Interviewer: The target is elongation factor 1-beta from Methanomassiliicoccales, with this sequence: MGTVAATYSLMPEDTEFDFQALIAQLPSLVPANVKVAKAEIKPLAFGLKKLETAFVMEDAPGLVDKLEEALRAVPGIQNVETEQVSLL

The starting design is a 68-residue minibinder: PSYRDMEDLLREGARNPRYRDEMEHRLRENEDLVRKARNGELSRERARGLLELFYRAMKKRVREILNQ

Folding the sequences together gives this model.
Amino acid sequence: MGTVAATYSLMPEDTEFDFQALIAQLPSLVPANVKVAKAEIKPLAFGLKKLETAFVMEDAPGLVDKLEEALRAVPGIQNVETEQVSLL
Amino acid sequence: PSYRDMEDLLREGARNPRYRDEMEHRLRENEDLVRKARNGELSRERARGLLELFYRAMKKRVREILNQ
Repeated sequence: MGTVAATYSLMPEDTEFDFQALIAQLPSLVPANVKVAKAEIKPLAFGLKKLETAFVMEDAPGLVDKLEEALRAVPGIQNVETEQVSLL
Repeated sequence: PSYRDMEDLLREGARNPRYRDEMEHRLRENEDLVRKARNGELSRERARGLLELFYRAMKKRVREILNQ
């Protein structure tokens, strides 16, 4: 069983971040062979929202790291928190 | 920032009656963050990261309020 599921919370720099634009970009942002399984805009606190997003990929060396690097590189995202990484 | 720094900031914003209800809501959110950190629901590191993020947002918001 070589399939990984990973869920992250992407937290914005401010209240004006365009999460819908980010959701639309996700398929082109992620490494090859990473599929977007979920992307939901959720309330956080203090007037901020976050993106909860999940990905499915093969269990390949360095692929999760490449995904996380891509997520952290998104302009306007302050933090990327790993919620869960599981072998399926 | 500290939880007291956030409280002081929000109380400054609350001095404007137009925004008092909003600022009181944020004060309750700050109390909730403190409670979660104290009862172990959030680790110290995670609670600190959240406070830093929220404080930055509230500095911007209160600056806007004070410029009204």

Where do they meet?

Designer: Mostly on the target's strands and a loop carrying F46. Binder residues M6, R26, E29, F54 and M58, drawn from three helices, gather around that aromatic ring. Helix 3 also lies against the target's hydrophobic M11, L44 and L48, and makes polar contacts with its E16, Q78, E81 and E83. Every structure and binding outcome here is a prediction from a modelled interface, not a measurement.

Interviewer: What does the substitution K60R do in helix 3?

Designer: The candidate ranks about level with the starting design. Lysine forms a salt bridge with target E16, whereas arginine pairs with target D14. Trading one acidic partner for another appears to be an even exchange, so the start remains the parent sequence, the best so far, on which each candidate is built.

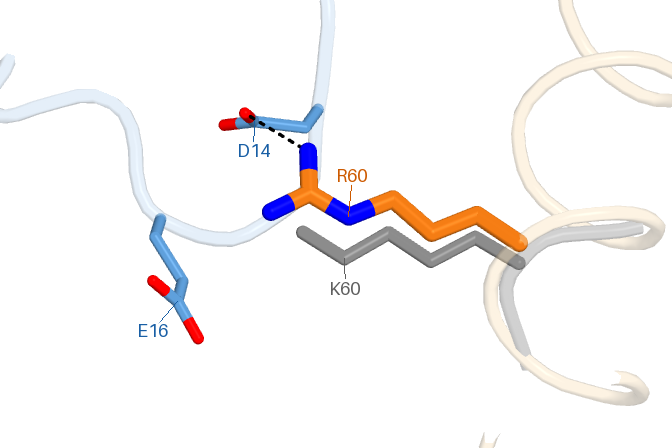
Binder K60R near target D14 and E16, with the old side chain gray, the new one orange and target residues blue. In every panel, a dashed line is a polar contact in that particular model; only those that persist from model to model count as bonds in the text.

Interviewer: And E64K, further along that helix?

Designer: The modelled interface improves. Glutamate has no steady partner, but lysine bridges to target E16, and binder K60 picks up target E13. Reversing the charge plausibly suits this acidic stretch of the target. E64K joins the parent sequence.

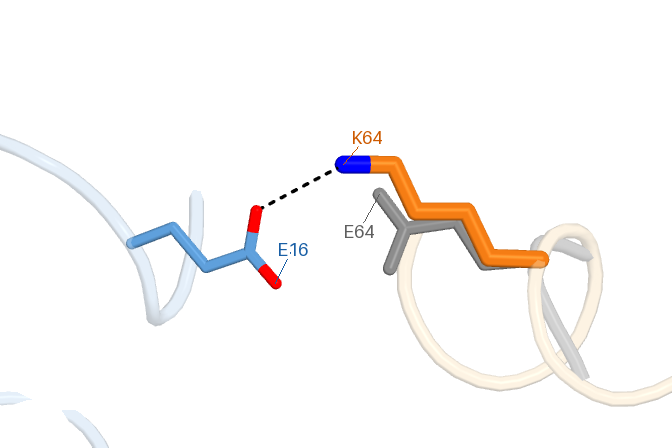
Binder E64K beside target E16, with the old binder laid onto the new pose.

Interviewer: How does N30L fare in helix 2?

Designer: It ranks far lower. Both side chains rest against target F46, and binder L53 and R56 even gain packing on target L48 and Q78, respectively. The contacts don't explain the drop, and N30 stays.

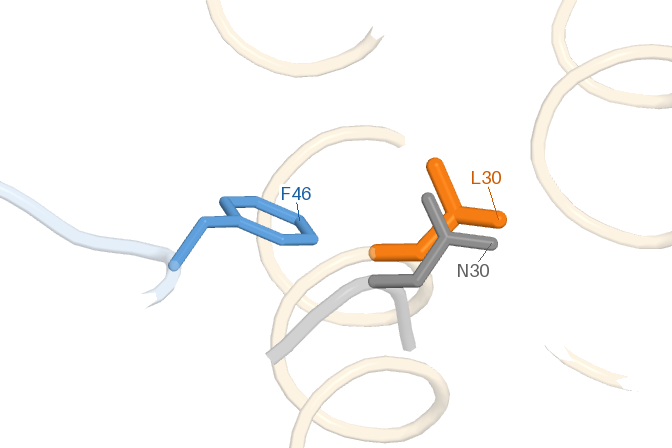
Binder N30L next to target F46.

Interviewer: What about L50R in helix 3?

Designer: That is expected to enhance affinity. In the current parent sequence, leucine holds no steady contact, while arginine forms a salt bridge with target E81. Binder R46 also gains packing on E81 and a hydrogen bond to the target's T82 backbone, and the backbone of binder G49 bonds to target N79. These polar links to the strand seem to outweigh binder N30 leaving target F46 and binder K60 leaving target E13. L50R is carried forward.

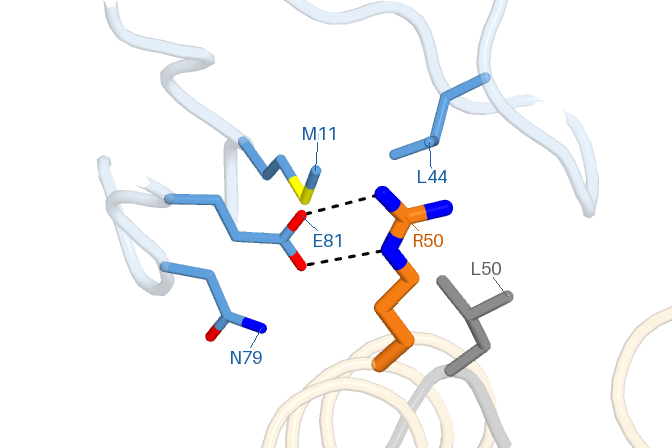
Binder L50R among target M11, L44, N79 and E81.

Interviewer: One turn away, what happens with R46Q?

Designer: The ranking hardly moves. Glutamine still lies against target E81 but gives up arginine's salt bridge to it and the bond to the target's T82 backbone. Binder R50 may supply enough positive charge there. The parent sequence keeps R46.

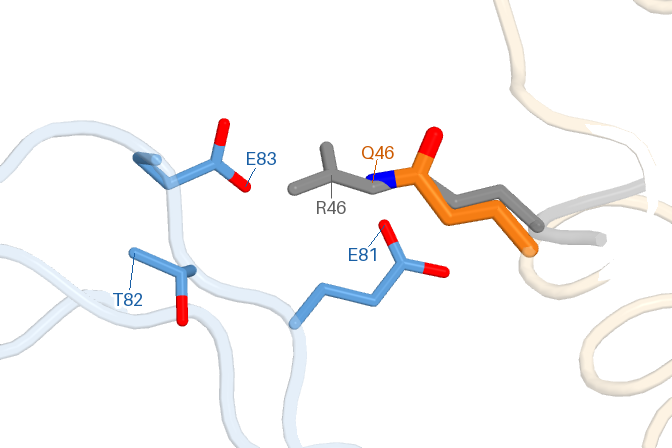
Binder R46Q alongside target E81, T82 and E83.

Interviewer: And M58V, also in helix 3?

Designer: It performs much like the parent sequence in silico. Valine is shorter than methionine yet still reaches target F46, so the extra length seems unnecessary. The substitution is not adopted.

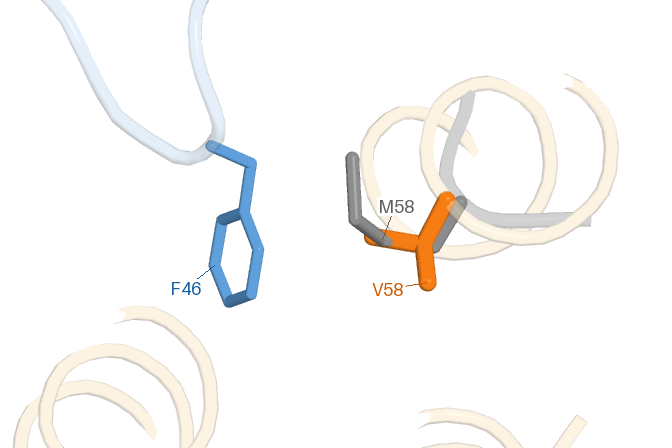
Binder M58V with target F46.

Interviewer: What comes of L53H, in the middle of that helix?

Designer: The modelled interface deteriorates sharply. Leucine nestles among target M11, L48, Q78 and N79. Histidine keeps most of that packing and adds hydrogen bonds to target Q78 and the P12 backbone, but binder G49 loses target N79, and binder R56 loses target E13 and Q78. A polar ring probably fits this partly hydrophobic spot poorly, despite its new bonds. Leucine stays.

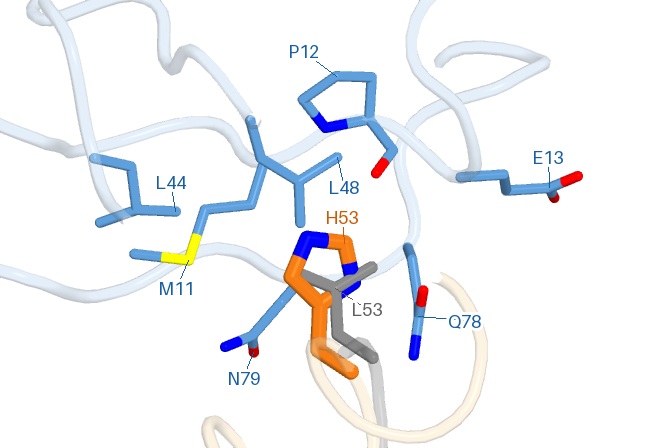
Binder L53H amid target residues including M11, P12, L48, Q78 and N79.

Interviewer: How about R56L, a turn further on?

Designer: Predicted affinity is essentially unchanged. Arginine bridges to target E13 and hydrogen-bonds to target Q78, while leucine only grazes them. Those polar contacts apparently add little net benefit, perhaps because water competes for them. The parent sequence stands.

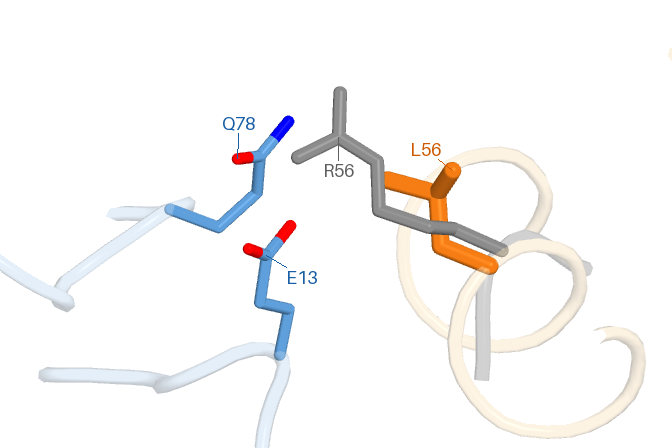
Binder R56L near target E13 and Q78.

Interviewer: Back at binder position 60, what does K60S do?

Designer: The candidate ranks about the same. Lysine, now paired with target D14, gives way to a serine with no lasting contact. Together with K60R, this suggests that the interface depends little on a salt bridge from this position. K60 is retained.

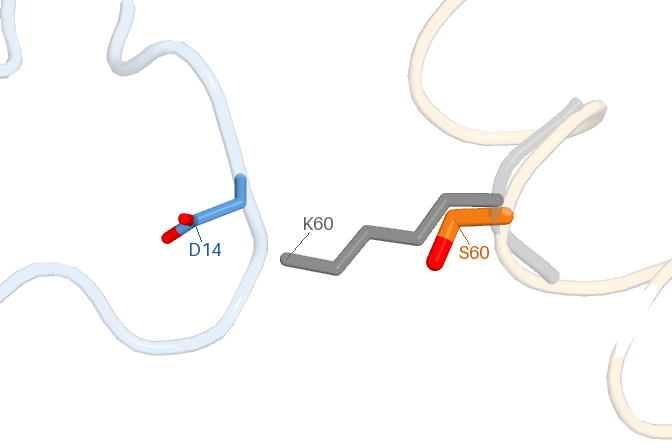
Binder K60S near target D14.

Interviewer: And E29I in helix 2?

Designer: By the model, it is far less likely to bind. Glutamate lies against target A45 and F46 and hydrogen-bonds to the F46 backbone. Isoleucine, whose side chain cannot make that bond, keeps only the F46 packing. The pose shifts, and binder R46, L53 and R56 lose interactions with target E81, M11 and E13, respectively. Glutamate may help position the whole binder, and it stays.

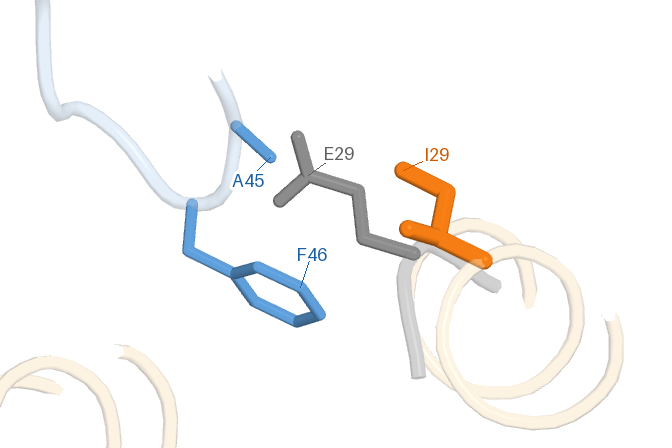
Binder E29I beside target A45 and F46.

Interviewer: What does R46S give in helix 3?

Designer: There is no clear change in rank. Serine only brushes target E81, losing the salt bridge and the bond to target T82. Binder R50 gains packing on target M11 and E81, possibly compensating, while binder R56 loses its bridge to target E13. As with glutamine, arginine looks dispensable, though the parent sequence keeps it.

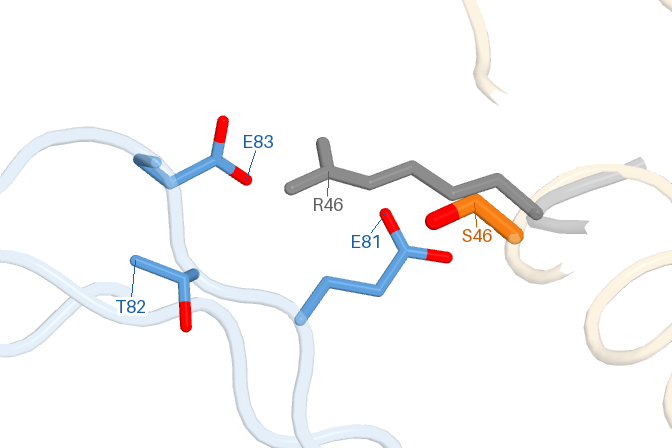
Binder R46S with target E81, T82 and E83.

Interviewer: How does E29G compare with the parent sequence?

Designer: It underperforms badly in silico. Glycine makes a backbone-to-backbone hydrogen bond with target F46, but has no side chain to cover target A45 and F46. Binder L10 and R26 gain contacts with F46, while binder L53 loses target M11 and L48, and binder G49 loses target N79. Bonding to the loop by another route apparently cannot replace glutamate, so the candidate is set aside.

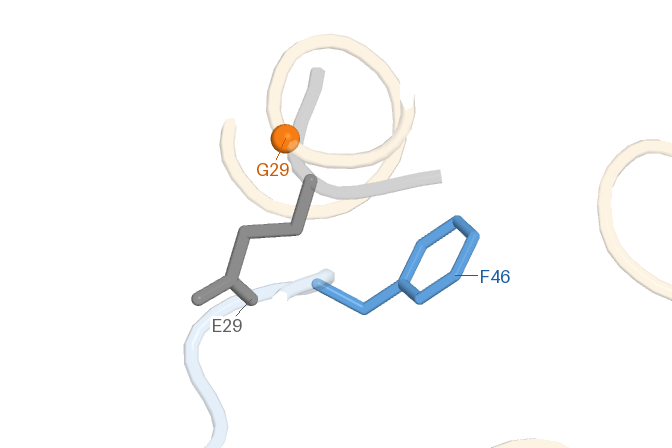
Binder E29G at target F46, with the old binder superimposed on the new pose.

Interviewer: What about F54W in helix 3?

Designer: That is expected to reduce affinity greatly. Phenylalanine spans target L44, A45, F46 and L48. Tryptophan misses L48, and binder R56 loses its bridge to target E13. Since R56L sheds that bridge harmlessly, a poor fit of the larger ring is the likelier cause. F54 remains.

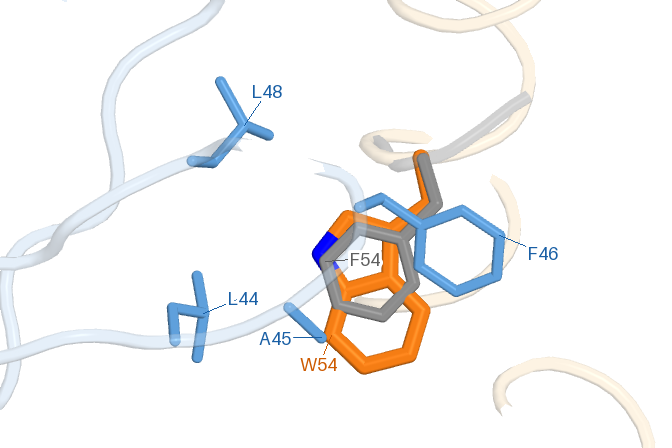
Binder F54W among target L44, A45, F46 and L48.

Interviewer: And its neighbour, L53N?

Designer: It ranks far below the parent sequence. No reliable pose emerges, so I can't say what replaces leucine's packing on target M11, L48, Q78 and N79. Alongside histidine, the result suggests that this position needs a hydrophobic side chain, and leucine is kept.

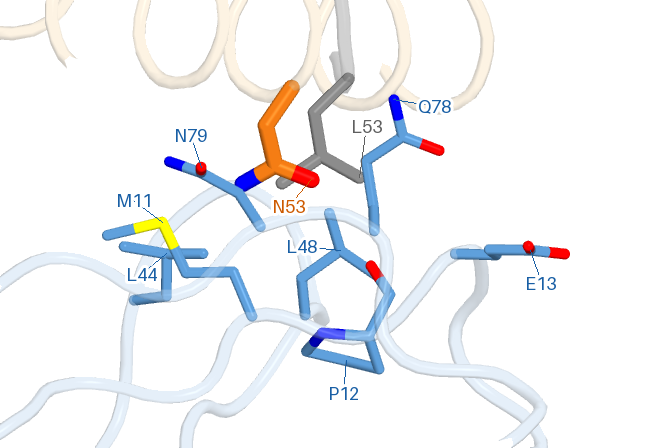
Binder L53N with target residues including M11, L48, Q78 and N79.

Interviewer: What happens with E29F?

Designer: The modelled interface deteriorates severely. Phenylalanine preserves the packing on target A45 and F46 but loses the hydrogen bond to the F46 backbone, and binder R56 again parts from target E13. Isoleucine, glycine and phenylalanine together suggest that both packing and a side-chain hydrogen bond matter here. E29 stays.

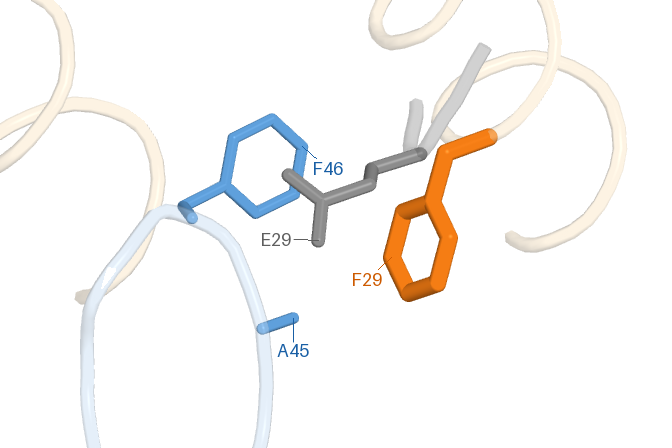
Binder E29F next to target A45 and F46.

Interviewer: How does A57V do in helix 3?

Designer: It outperforms the parent sequence in silico. Alanine scarcely reaches target L48, whereas valine packs against it, probably filling a small hydrophobic gap. The gain comes even though binder L53 loses target M11 and binder R56 loses its bridge to target E13. A57V enters the parent sequence.

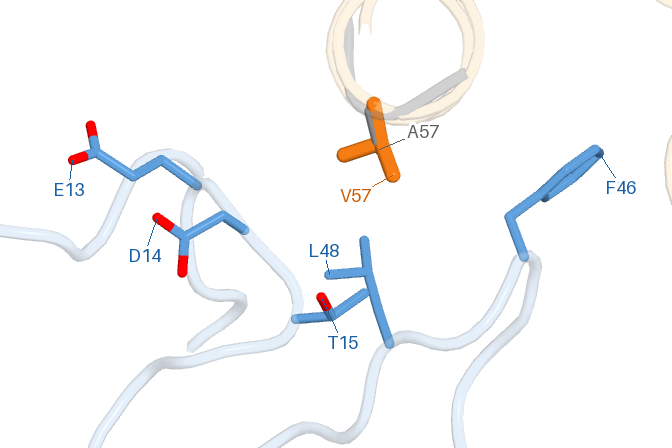
Binder A57V among target E13, D14, T15, F46 and L48.

Interviewer: On that background, what does F54Y do?

Designer: By the model, it is about as likely to bind. Tyrosine covers target L44, A45, F46 and L48 just as phenylalanine does. The shared six-membered ring seems to provide the fit, with the hydroxyl merely tolerated. The parent sequence is unchanged.

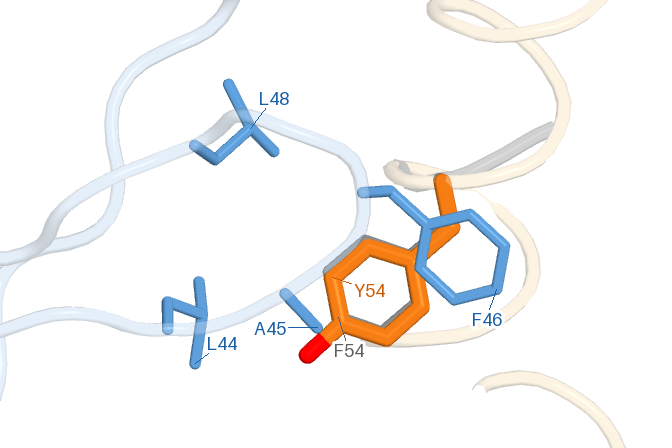
Binder F54Y beside target L44, A45, F46 and L48.

Interviewer: And F54I?

Designer: The candidate ranks much lower. Isoleucine retains target F46 but loses L44, A45 and L48. Binder M6 also comes off F46, and binder R46 exchanges its bond to target T82 for a bridge to target E83. Hydrophobicity alone seems insufficient, as a branched side chain lacks the ring's reach and flat face. Phenylalanine stays.

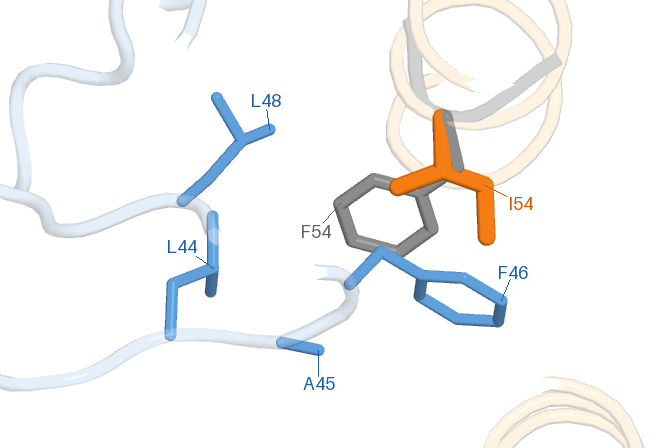
Binder F54I with target L44, A45, F46 and L48.

Interviewer: What about L10F in helix 1?

Designer: It roughly ties with the parent sequence in silico. Leucine only skims target F46, and phenylalanine settles against it. That ring is already well surrounded, which may be why more contact adds little. L10F is not carried forward.

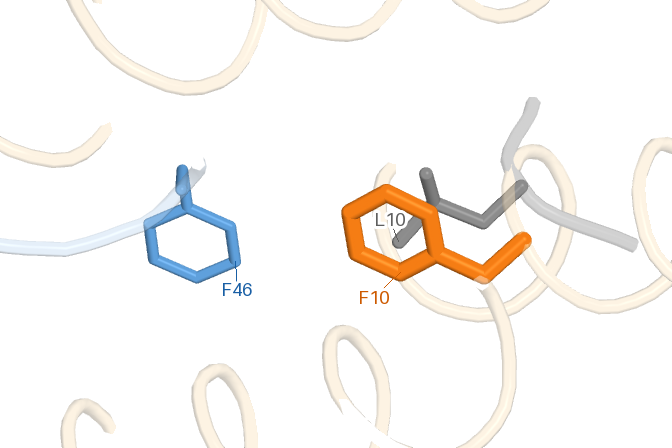
Binder L10F near target F46.

Interviewer: Which design is best overall?

Designer: The one combining E64K, L50R and A57V. It ranks far higher than the start, and its interface is predicted with confidence. Its sequence is: PSYRDMEDLLREGARNPRYRDEMEHRLRENEDLVRKARNGELSRERARGRLELFYRVMKKRVRKILNQ

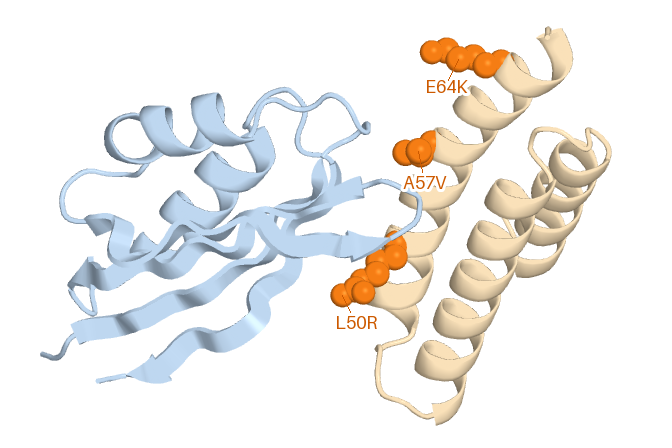
The whole final complex, with the target pale blue, the binder pale orange and the side chains changed by L50R, A57V and E64K as orange spheres.

Interviewer: So what does this target want from a binder?

Designer: The predictions favor a closely fitted hydrophobic patch over target L44, A45, F46 and L48. On the binder, that means leucine at 53, phenylalanine or tyrosine at 54, and valine rather than alanine at 57, with methionine or valine acceptable at 58. They also favor glutamate at 29, which both packs against the target's F46 loop and hydrogen-bonds to its backbone.

Around that patch, they favor positive charge at particular binder positions: arginine at 50, facing target E81, and lysine at 64, although its bridge to target E16 is not a steady feature of the final model. Binder positions 46, 56 and 60 can each give up a salt bridge at little predicted cost, so a visible contact need not be an important one.

The substitutions to avoid, by the model, are polar residues at 53, tryptophan or isoleucine at 54, glycine or hydrophobic residues at 29, and leucine at 30.